The target was L-threonylcarbamoyladenylate synthase from Saprospiraceae, possibly a single domain of it.

Target sequence: MNKESLQKIIDQAVNVLHQGGVLLYPADTIWGIGCDALQAEAVKKVYEIKGRNYSKPLIVLVANLEQLFEVVTSVHPRIDTLLHFHERPLTVIYPAVREAYRHLAGPDGTIGVRVVKSGFCHELLETFGKPLVSTSANISGEPSPTKFGTISSEIISQVDYALPAFTEKEMTGTPSVIARYDANGELDFIRFVQ

Starting antibody Fv, numbered sequentially along each chain: VH: QVQLVESGGVVVQPGGSLRLSCAASGFDIGEHYMHWVRQAPGKGLEWVSLIHPETSYIHYSDSVKGRFTISRDNSKNSLYLQMNSLRTEDTALYYCAKVDPFFPPQYTMDAWGQGTLVTVSS VL: QSVLTQPPSASGTPGQRVTISCSGSSAGSDVLFPNWYQHLPGTAPKLLIYSSNQRHSGVPDRFSGSKSGTSASLAISGLQSEDEADYYCAAKDGGGGVVFGGGTKLTVL

This is the structural model for those sequences.
């Protein structure tokens, strides 16, 4: 598939996002469902499609540090360094979220954010220019969807745009590493994968 | 050039069965959502069924669920609609339609056939 | 059960602007992403507008689409005699299929 065709898909996806729609799309890790993070009604629809308890927060994808600072109020001094050097996708659970994104915070006021550095998902995020909600494209409690063909037809039928299967080429196929802030304000890695 | 040619429409009695065919050319049917849509005489368009290109996802309107079966044969580049327990209200011109894979995959029907007429009458 | 409501008819004279509405039934927070089709009697339907406001390839720019909540509109500016046709909106229904509006017969006077 050539670059022009991929850009047409991205432009269509961005149009759906701006209109408050829900995507099924290849994240940098696995297939996800998501929406414009600023549109609370779209976020509600993602929860409904996923069958997810509202107390279980979604994560947010951003393209760069500028967008990260739009979502969270403070960033650990080592985050810039970690993002430059880590090879695996990294989700950080941040302790405080900016007011505009409070509807995404968990019960403890925290929010998970991943900076996506490259690939199709990065190009989607760059073109969209705003934070994107993300959760895995499976019914809660079922295995992670690493191939389009394994995604439940129930999810495909409920999203507003399911991106074509061939857009999955650059996915890692495994969940991200997860880090959080410990009681001392330092980073604590709570999920490791090779 | 994309073309869709429906065939198999005939007069049948209520309770009868009929299989419609849609021969596709200019594209690979196995890469597209495909639909059947019908139009009863003097009425508007009514969606009948869809089939997903990759997951075997199939969906039917409530008016035909349990009586109609959509299928495809990628080696013949053809779409089918098996219609059983036919009723007089199934009388319609039946279209097949193709979905553009670069748009919302369930319903952006960018190419249609000319239709095949099914008449259910005693 | 999703329903799309269109006026059964519309009319205008050459050069005028005509608007055809499409209203969805209220079903919570659903967003309407309509396609619009032109259907000339005796021919196959033809895609005009997809994703509420995007023109399909080869459709003149005098055709435009818009939406607000569960309502949508097709506008035809600079009306021409060849625009006389039936017009249908369509959208994803809540059950994973597709729903069409009842259609609008446009007459060019």
């Amino acid at each position: 598939m050539n670059k022009e065709s991929l850009q047409k898909i991205i432009d269509q996806a961005v149009n759906v996002l701006h209109q408050g729609g829900v995507l099924l799309y290849p994240a940098d890790t696995i297939w996800g469902i998501g929406c414009d993070a600023l549109q609370a009604e779209a976020v509600k629809k993602v929860y409904e499609i996923k069958g997810r308890n509202y107390s279980k927060p979604l994560i947010v994808l951003v393209a760069n540090l500028e967008q990260l600072f739009e979502v969270v109020t403070s960033v650990h001094p080592r985050i810039d360094t970690l993002l430059h050097f880590h090879e695996r996708p990294l989700t950080v659970i941040y302790p405080a979220v900016r007011e505009a994104y409070r509807h995404l915070a968990g019960p403890d006021g925290t929010i998970g954010v991943r900076v996506v550095k490259s690939g199709f998902c990065h190009e989607l995020l760059e073109t969209f220019g705003k934070p994107l909600v993300s959760t895995s494209a499976n019914i809660s409690g079922e295995p992670s969807p690493t191939k389009f063909g394994t995604i439940s037809s129930e999810i495909i039928s409920q999203v507003d745009y399911a991106l074509p299967a061939f857009t999955e080429k650059e996915m890692t196929g495994t969940p991200s590493v997860i880090a959080r802030y410990d009681a001392n304000g330092e980073l604590d890695f709570i999920r490791f994968v090779q | 050039q994309v073309q869709l040619v429906e065939s198999g429409g005939v007069v049948v009695q209520p309770g009868g069965s009929l299989r419609l065919s849609c021969a596709a050319s200019g594209f690979d049917i196995g890469e597209h959502y495909m639909h059947w849509v019908r139009q009863a005489p003097g009425k508007g368009l009514e969606w009948v069924s869809l089939i997903h290109p990759e997951t075997s996802y199939i969906h039917y309107s409530d008016s035909v669920k349990g009586r109609f079966t959509i299928s495809r044969d990628n080696s013949k580049n053809s779409l089918y609609l098996q219609m059983n327990s036919l009723r007089t209200e199934d009388t319609a011109l039946y279209y097949c339609a193709k979905v553009d894979p670069f748009f919302p995959p369930q319903y952006t029907m960018d190419a249609w056939g000319q239709g095949t007429l099914v008449t259910v009458s005693s | 059960q999703s329903v799309l409501t269109q006026p059964p008819s519309a009319s205008g004279t050459p050069g005028q602007r005509v608007t055809i509405s499409c209203s969805g039934s209220s079903a919570g927070s659903d967003v309407l992403f309509p396609n619009w089709y032109q259907h000339l009697p005796g021919t196959a339907p033809k895609l005009l507008i997809y994703s509420s406001n995007q023109r399909h390839s080869g459709v003149p720019d005098r055709f435009s689409g818009s939406k607000s909540g569960t309502s949508a509109s097709l506008a035809i500016s600079g009306l021409q005699s060849e625009d006389e046709a039936d017009y249908y909106c369509a959208a994803k229904d809540g059950g994973g299929g597709v729903v069409f509006g009842g259609g609008t017969k446009l007459t060019v006077l």

All structures, and every gain, loss or lack of change described here, were computed rather than measured.

## Step 1: Heavy-chain Tyr57 and light-chain Gly96

The starting design, serving as the reference, received two changes: heavy-chain tyrosine 57 to isoleucine and light-chain glycine 96 to leucine. Tyr57, in CDR-H2, had packed against the target's Ser153, while Gly96, in CDR-L3, had grazed Ser157. The variant was far inferior by the score. No reliable binding pose emerged, and neither change could be blamed alone.

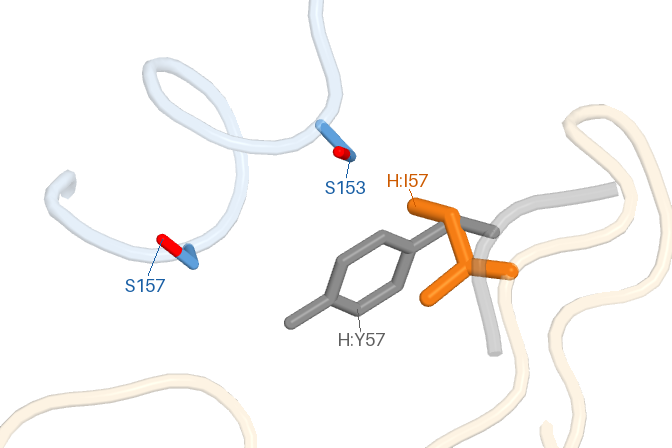
Heavy-chain tyrosine 57 to isoleucine near target Ser153 and Ser157, with the old side chain in gray, the new in orange and target residues in blue. These views use one predicted model apiece and draw its polar contacts as dashes; the text follows the consensus of the predictions, so the two can differ.

## Step 2: Light-chain Lys92

Light-chain lysine 92 to glutamate reversed a CDR-L3 charge that lay near the target's likewise positive Lys45. By the score, the result was greatly inferior, and its placement on the target was uncertain. Any relief of repulsion may have been outweighed by losing lysine's reach or bringing an acid near target Asp160.

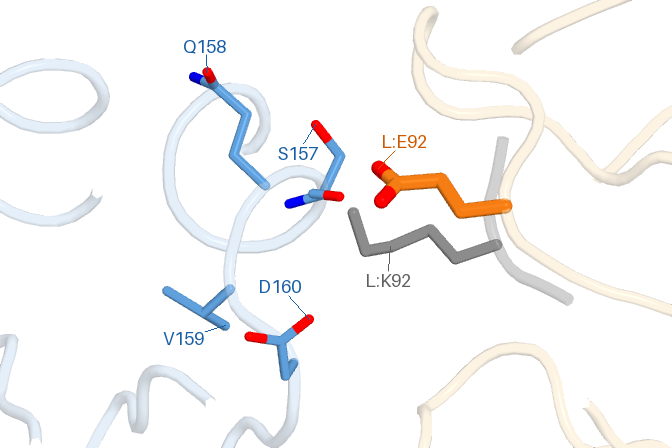
Light-chain lysine 92 to glutamate, with target Ser157 through Asp160.

## Step 3: Light-chain Gln54

Changing light-chain glutamine 54 to tyrosine altered a CDR-L2 residue that had only brushed the target's helical Gln12 and Asn15. This design proved far inferior to the reference and had no dependable pose. A rigid ring may have been harder to accommodate beside the helix than a flexible amide.

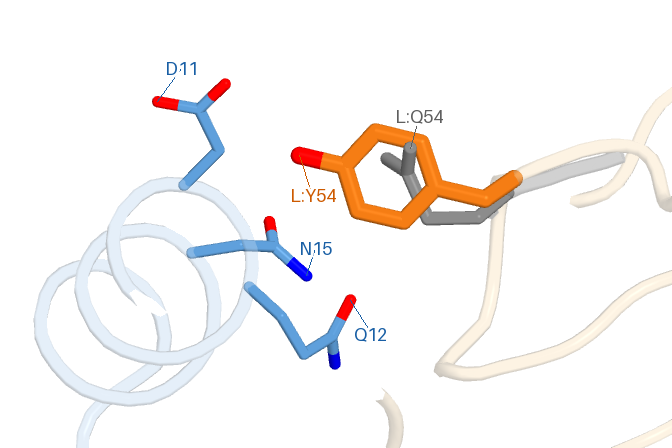
Light-chain glutamine 54 to tyrosine, with target Asp11, Gln12 and Asn15.

## Step 4: Heavy-chain Pro105

Heavy-chain proline 105 to leucine replaced a CDR-H3 residue resting on the target's strand at Tyr161 and Ala162. The score placed the variant as inferior. Its contacts could not be established, but proline restricts the backbone, and its removal may have loosened the loop.

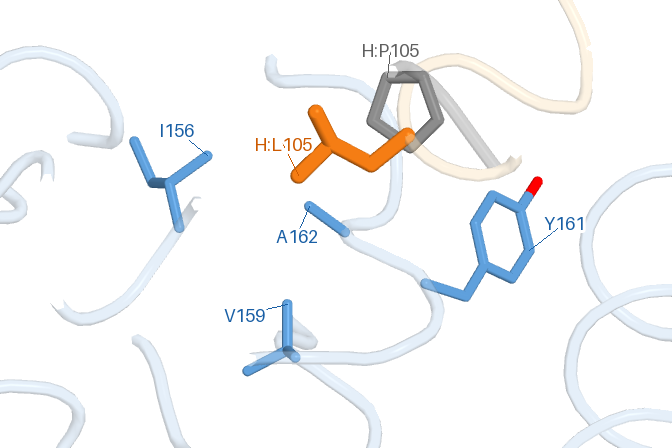
Heavy-chain proline 105 to leucine, with target Ile156, Val159, Tyr161 and Ala162.

## Step 5: Light-chain Lys92

Light-chain lysine 92 to tyrosine put a neutral ring in place of the positive charge near target Lys45. The design was inferior by the score, with no trustworthy pose. Since neither reversing nor removing the charge helped, lysine probably contributed more than its proximity to Lys45 cost.

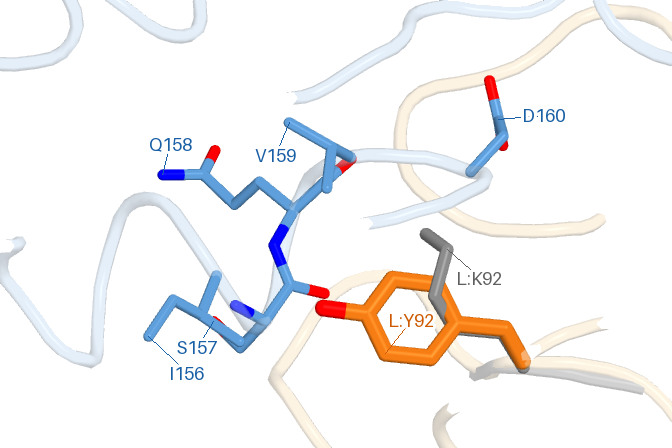
Light-chain lysine 92 to tyrosine, overlaid on the earlier design's pose, with target Ile156 through Asp160.

## Step 6: Light-chain Ser51

The change was light-chain serine 51 to tyrosine, in CDR-L2, where the backbone had hydrogen-bonded to target Gln19. It produced a far inferior design whose binding geometry remained unresolved. So close an approach to the helix probably left little room for a ring.

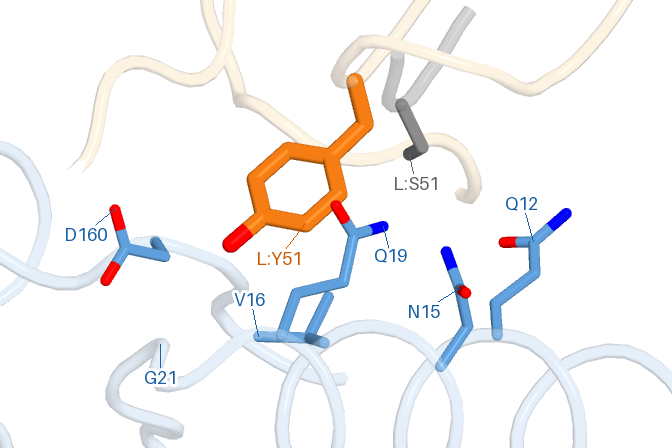
Light-chain serine 51 to tyrosine, with target Gln12, Asn15, Val16, Gln19, Gly21 and Asp160.

## Step 7: Heavy-chain Pro101

Heavy-chain proline 101 to valine altered a CDR-H3 residue in only marginal contact with target Tyr161 and Pro164. Superior by the score, this variant became the reference.

Val101 packed against Pro164 and hydrogen-bonded through its backbone to Tyr161. Unlike proline, valine has a backbone NH and allows more conformations, which may have let the loop settle against the target. The gain came although heavy-chain Phe102 left target Met1 and light-chain Lys67 lost its hydrogen bond to the Gln19 backbone.

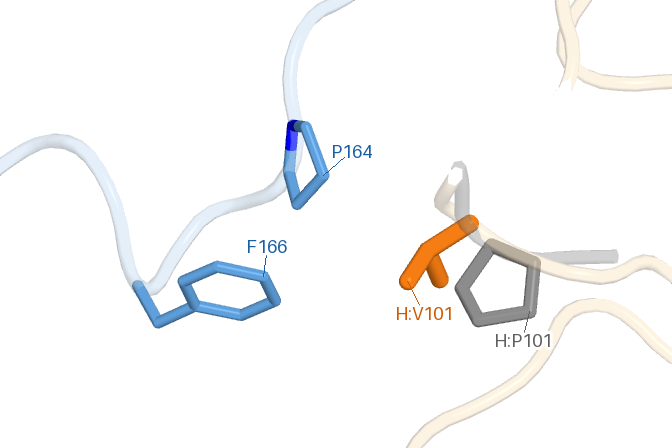
Heavy-chain proline 101 to valine, with target Pro164 and Phe166.

## Step 8: Heavy-chain Gln106

Heavy-chain glutamine 106 to threonine shortened a CDR-H3 side chain that had hydrogen-bonded to the backbone of target Ile156. The result was far superior by the score and was carried forward.

Thr106 formed a backbone-to-backbone hydrogen bond with target Asp160, and its hydroxyl bonded to the Ala162 backbone. The shorter side chain probably let the loop approach the strand and satisfy its exposed polar groups. Light-chain Lys92 now bonded to the Ile156 backbone and packed on Ser157, while heavy-chain His52 lost contact with target Phe148.

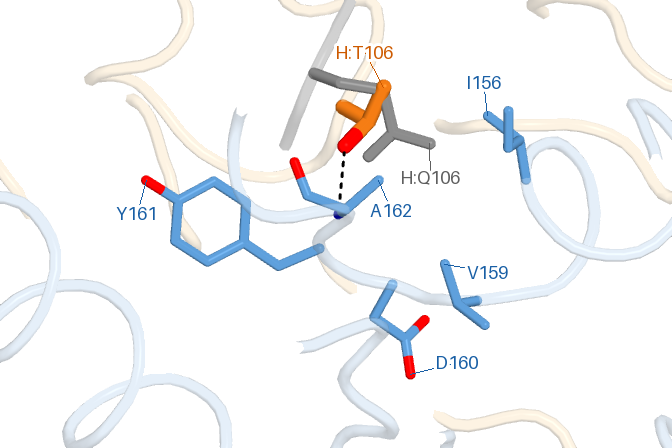
Heavy-chain glutamine 106 to threonine, with target Ile156 and Val159 through Ala162.

## Step 9: Heavy-chain Tyr107 and light-chain Leu32

Heavy-chain tyrosine 107 to leucine was combined with light-chain leucine 32 to arginine. Tyr107, in CDR-H3, had skimmed target Ile156 and Ser157, and Leu32, in CDR-L1, had made no lasting contact. The pair was superior by the score, and both changes entered the reference.

Leu107 had no stable target partner, whereas Arg32 formed a salt bridge with target Asp160. Heavy-chain Glu54 gained packing on Phe148 and Ala165, and heavy-chain Tyr57 bonded to the Ile151 backbone, while light-chain Lys92 gave up its Ile156 bond and Ser157 packing. The salt bridge was a plausible contributor, but neither change was tested alone.

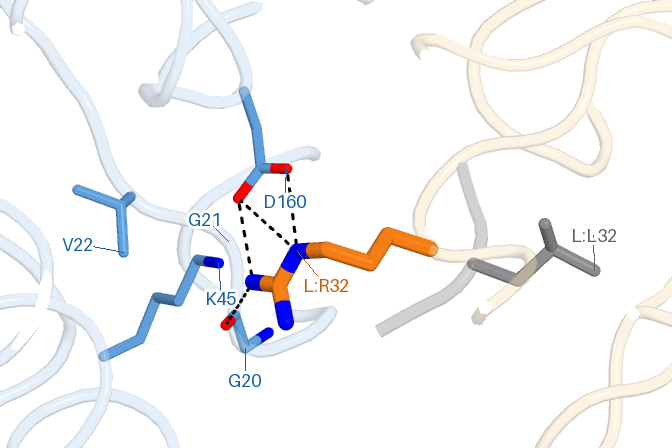
Light-chain leucine 32 to arginine, with target Gly20, Gly21, Val22, Lys45 and Asp160.

## Step 10: Heavy-chain Tyr57 and Pro104

Two heavy-chain changes were made, tyrosine 57 to threonine and proline 104 to isoleucine. Besides its bond to target Ile151, Tyr57 had covered Ser152, Ser153 and Ile156, while Pro104, in CDR-H3, had lain against Gln12, Val16 and Tyr161. The score marked the combination as far inferior, and no convincing pose was found. Losing the ring, the loop constraint or both could have been responsible.

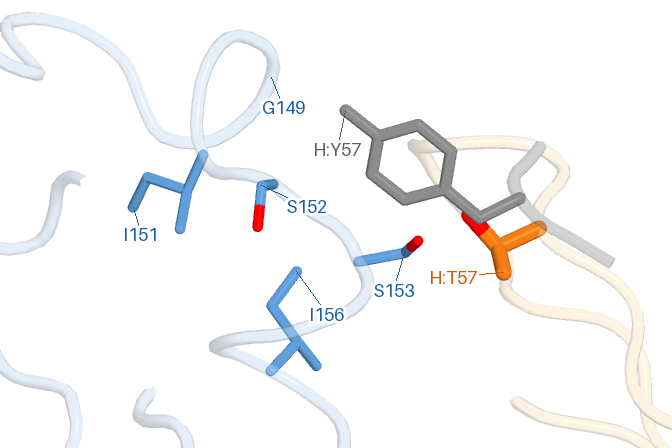
Heavy-chain tyrosine 57 to threonine, with target Gly149, Ile151, Ser152, Ser153 and Ile156.

## Step 11: Heavy-chain Pro105

Heavy-chain proline 105 to asparagine replaced a residue that by then only grazed target Asp160. The variant was inferior by the score.

Asn105 touched Asp160 and Tyr161 lightly, and light-chain Gln54 gained packing on target Asn15. In the heavy chain, however, Val101 lost its bond to Tyr161, Pro104 left Gln12, and His59 lost its bond to Ser153. These scattered losses suggested that proline mattered chiefly for loop shape.

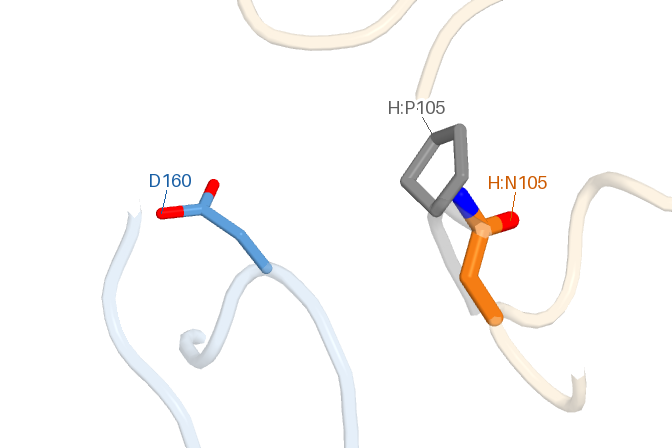
Heavy-chain proline 105 to asparagine, with target Asp160.

## Step 12: Heavy-chain Thr55

Heavy-chain threonine 55 to isoleucine removed the hydroxyl from a CDR-H2 residue packed on target Gly149. By the score, this was inferior to the reference.

Ile55 still met Gly149, but heavy-chain His52 left target Ile156, and heavy-chain Tyr57 lost its Ile151 bond and Ser152 packing. The larger, nonpolar side chain may have displaced its neighbours.

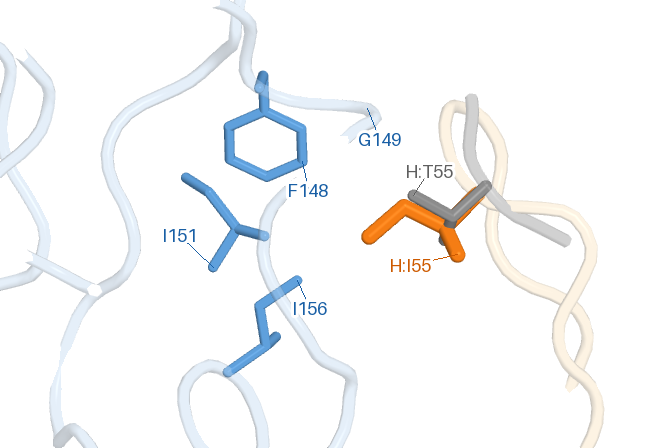
Heavy-chain threonine 55 to isoleucine, with target Phe148, Gly149, Ile151 and Ile156.

## Step 13: Heavy-chain His59

Changing heavy-chain histidine 59 to glutamine replaced a CDR-H2 ring hydrogen-bonded to target Ser153. A far inferior design resulted.

Gln59 found no persistent partner, heavy-chain Glu54 left target Ala165, and heavy-chain Tyr57 lost its hold on Ile151 and Ser152. Although glutamine can hydrogen-bond, it apparently could not reproduce the geometry of the more rigid imidazole.

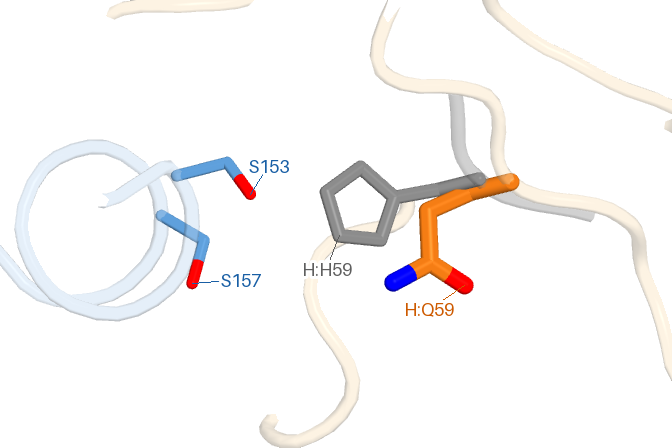
Heavy-chain histidine 59 to glutamine, with target Ser153 and Ser157.

## Step 14: Heavy-chain Tyr57 and Phe102

Heavy-chain tyrosine 57 to tryptophan accompanied heavy-chain phenylalanine 102 to tryptophan. Tyr57 had bonded to target Ile151 and packed on Ser152, Ser153 and Ile156, while Phe102, in CDR-H3, had lain along the helix at Ser5, Lys8 and Ile9. Together the changes were greatly inferior by the score.

Trp57 packed on Ile151, Ser153 and Ile156 without the hydrogen bond, and Trp102 contacted Met1, Ser5, Ile9 and Phe166. Heavy-chain His52 moved from Ile156 to Phe148, heavy-chain Glu54 left Phe148 and Ala165, and light-chain Gln54 reached Asn15. The larger rings may have shifted the fit, though their effects could not be separated.

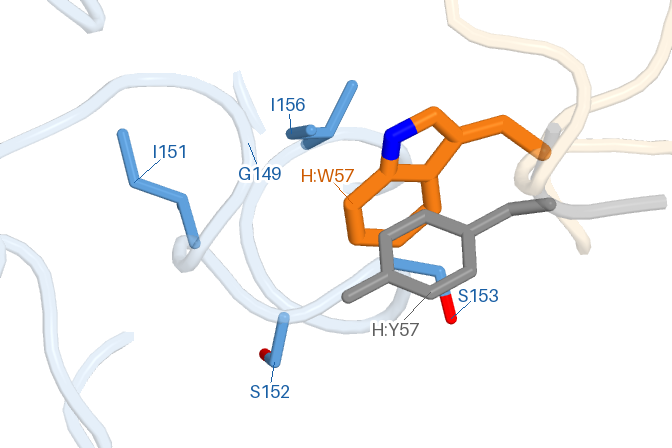
Heavy-chain tyrosine 57 to tryptophan, with target Gly149, Ile151, Ser152, Ser153 and Ile156.

## Step 15: Heavy-chain Pro105

Heavy-chain proline 105 to leucine was tried on the updated reference, where the proline made only glancing contact with target Asp160. The variant was far inferior and could not be placed reliably on the target. With both nonpolar and polar replacements faring poorly, proline's backbone constraint seemed the likeliest explanation.

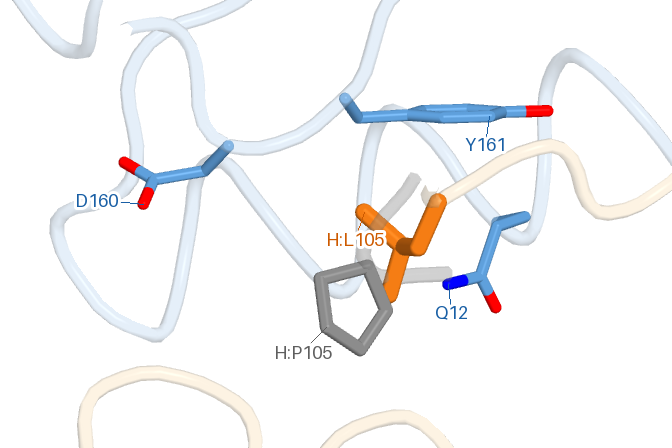
Heavy-chain proline 105 to leucine, with target Gln12, Asp160 and Tyr161.

## Step 16: Light-chain Phe33

Light-chain phenylalanine 33 to isoleucine removed a CDR-L1 ring spanning target Val16, Gln19, Gly21 and Asp160. By the score, the outcome was far inferior.

Ile33 reached only Val16 and Asp160. In the heavy chain, Glu54 left target Ala165, Tyr57 left Ser152, and His59 lost its Ser153 bond. A branched side chain probably could not cover this patch as the flat ring had.

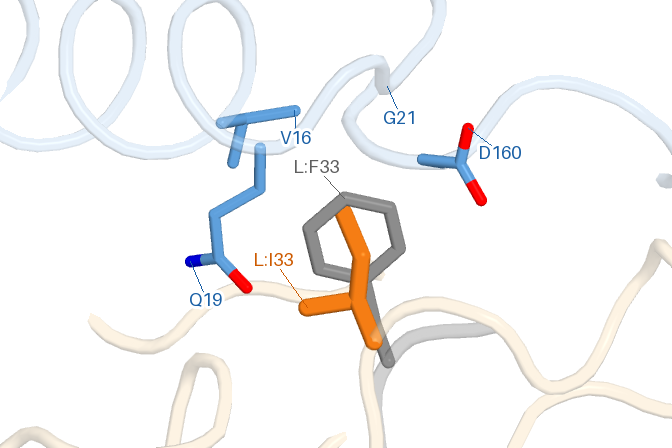
Light-chain phenylalanine 33 to isoleucine, with target Val16, Gln19, Gly21 and Asp160.

## The resulting design

The best design came from step 9 and carried heavy-chain Val101, Thr106 and Leu107 with light-chain Arg32. It was far superior to the start by the score, and its interface was predicted with confidence.

Final sequence: VH: QVQLVESGGVVVQPGGSLRLSCAASGFDIGEHYMHWVRQAPGKGLEWVSLIHPETSYIHYSDSVKGRFTISRDNSKNSLYLQMNSLRTEDTALYYCAKVDVFFPPTLTMDAWGQGTLVTVSS VL: QSVLTQPPSASGTPGQRVTISCSGSSAGSDVRFPNWYQHLPGTAPKLLIYSSNQRHSGVPDRFSGSKSGTSASLAISGLQSEDEADYYCAAKDGGGGVVFGGGTKLTVL

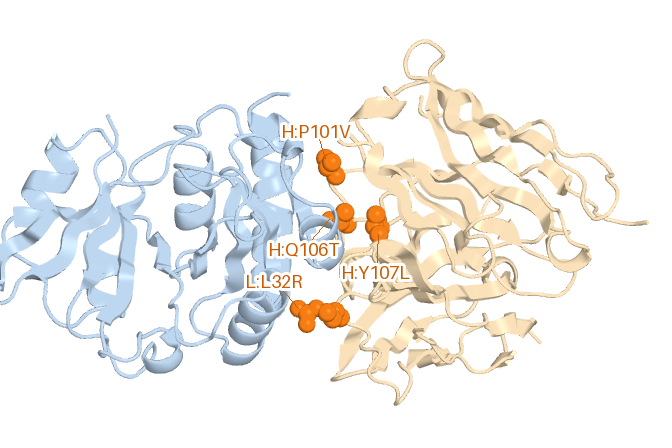
The final complex, with the target in pale blue, the binder in pale orange and side chains differing from the start as orange spheres.

At the target's Asp160 to Pro164 segment, the predictions favored close backbone hydrogen bonding, with a short hydroxyl side chain at heavy-chain 106 and a compact hydrophobic residue at heavy-chain 101. Light-chain Arg32 complemented Asp160, although its benefit was seen only alongside heavy-chain Leu107.

Along the target helix from Ser5 to Gln19, the favored design packed heavy-chain Phe102 and Pro104 and light-chain Phe33, while light-chain Tyr50, Ser51 and Ser52 hydrogen-bonded to the helix's amide side chains. The target's Phe148 to Ser157 region was met by heavy-chain His52, Glu54, Thr55, Tyr57 and His59, and by light-chain Lys92, which bonded to the Ser157 backbone. Here the predictions favored keeping side chains able to hydrogen-bond, although Tyr57 was never changed alone.

The predictions weighed against bulky rings at light-chain 51 and 54, isoleucine at light-chain 33 or heavy-chain 55, and glutamine at heavy-chain 59. They also favored retaining light-chain Lys92 despite its initially unpromising charge environment, and heavy-chain Pro105 despite its slight direct contact with the target.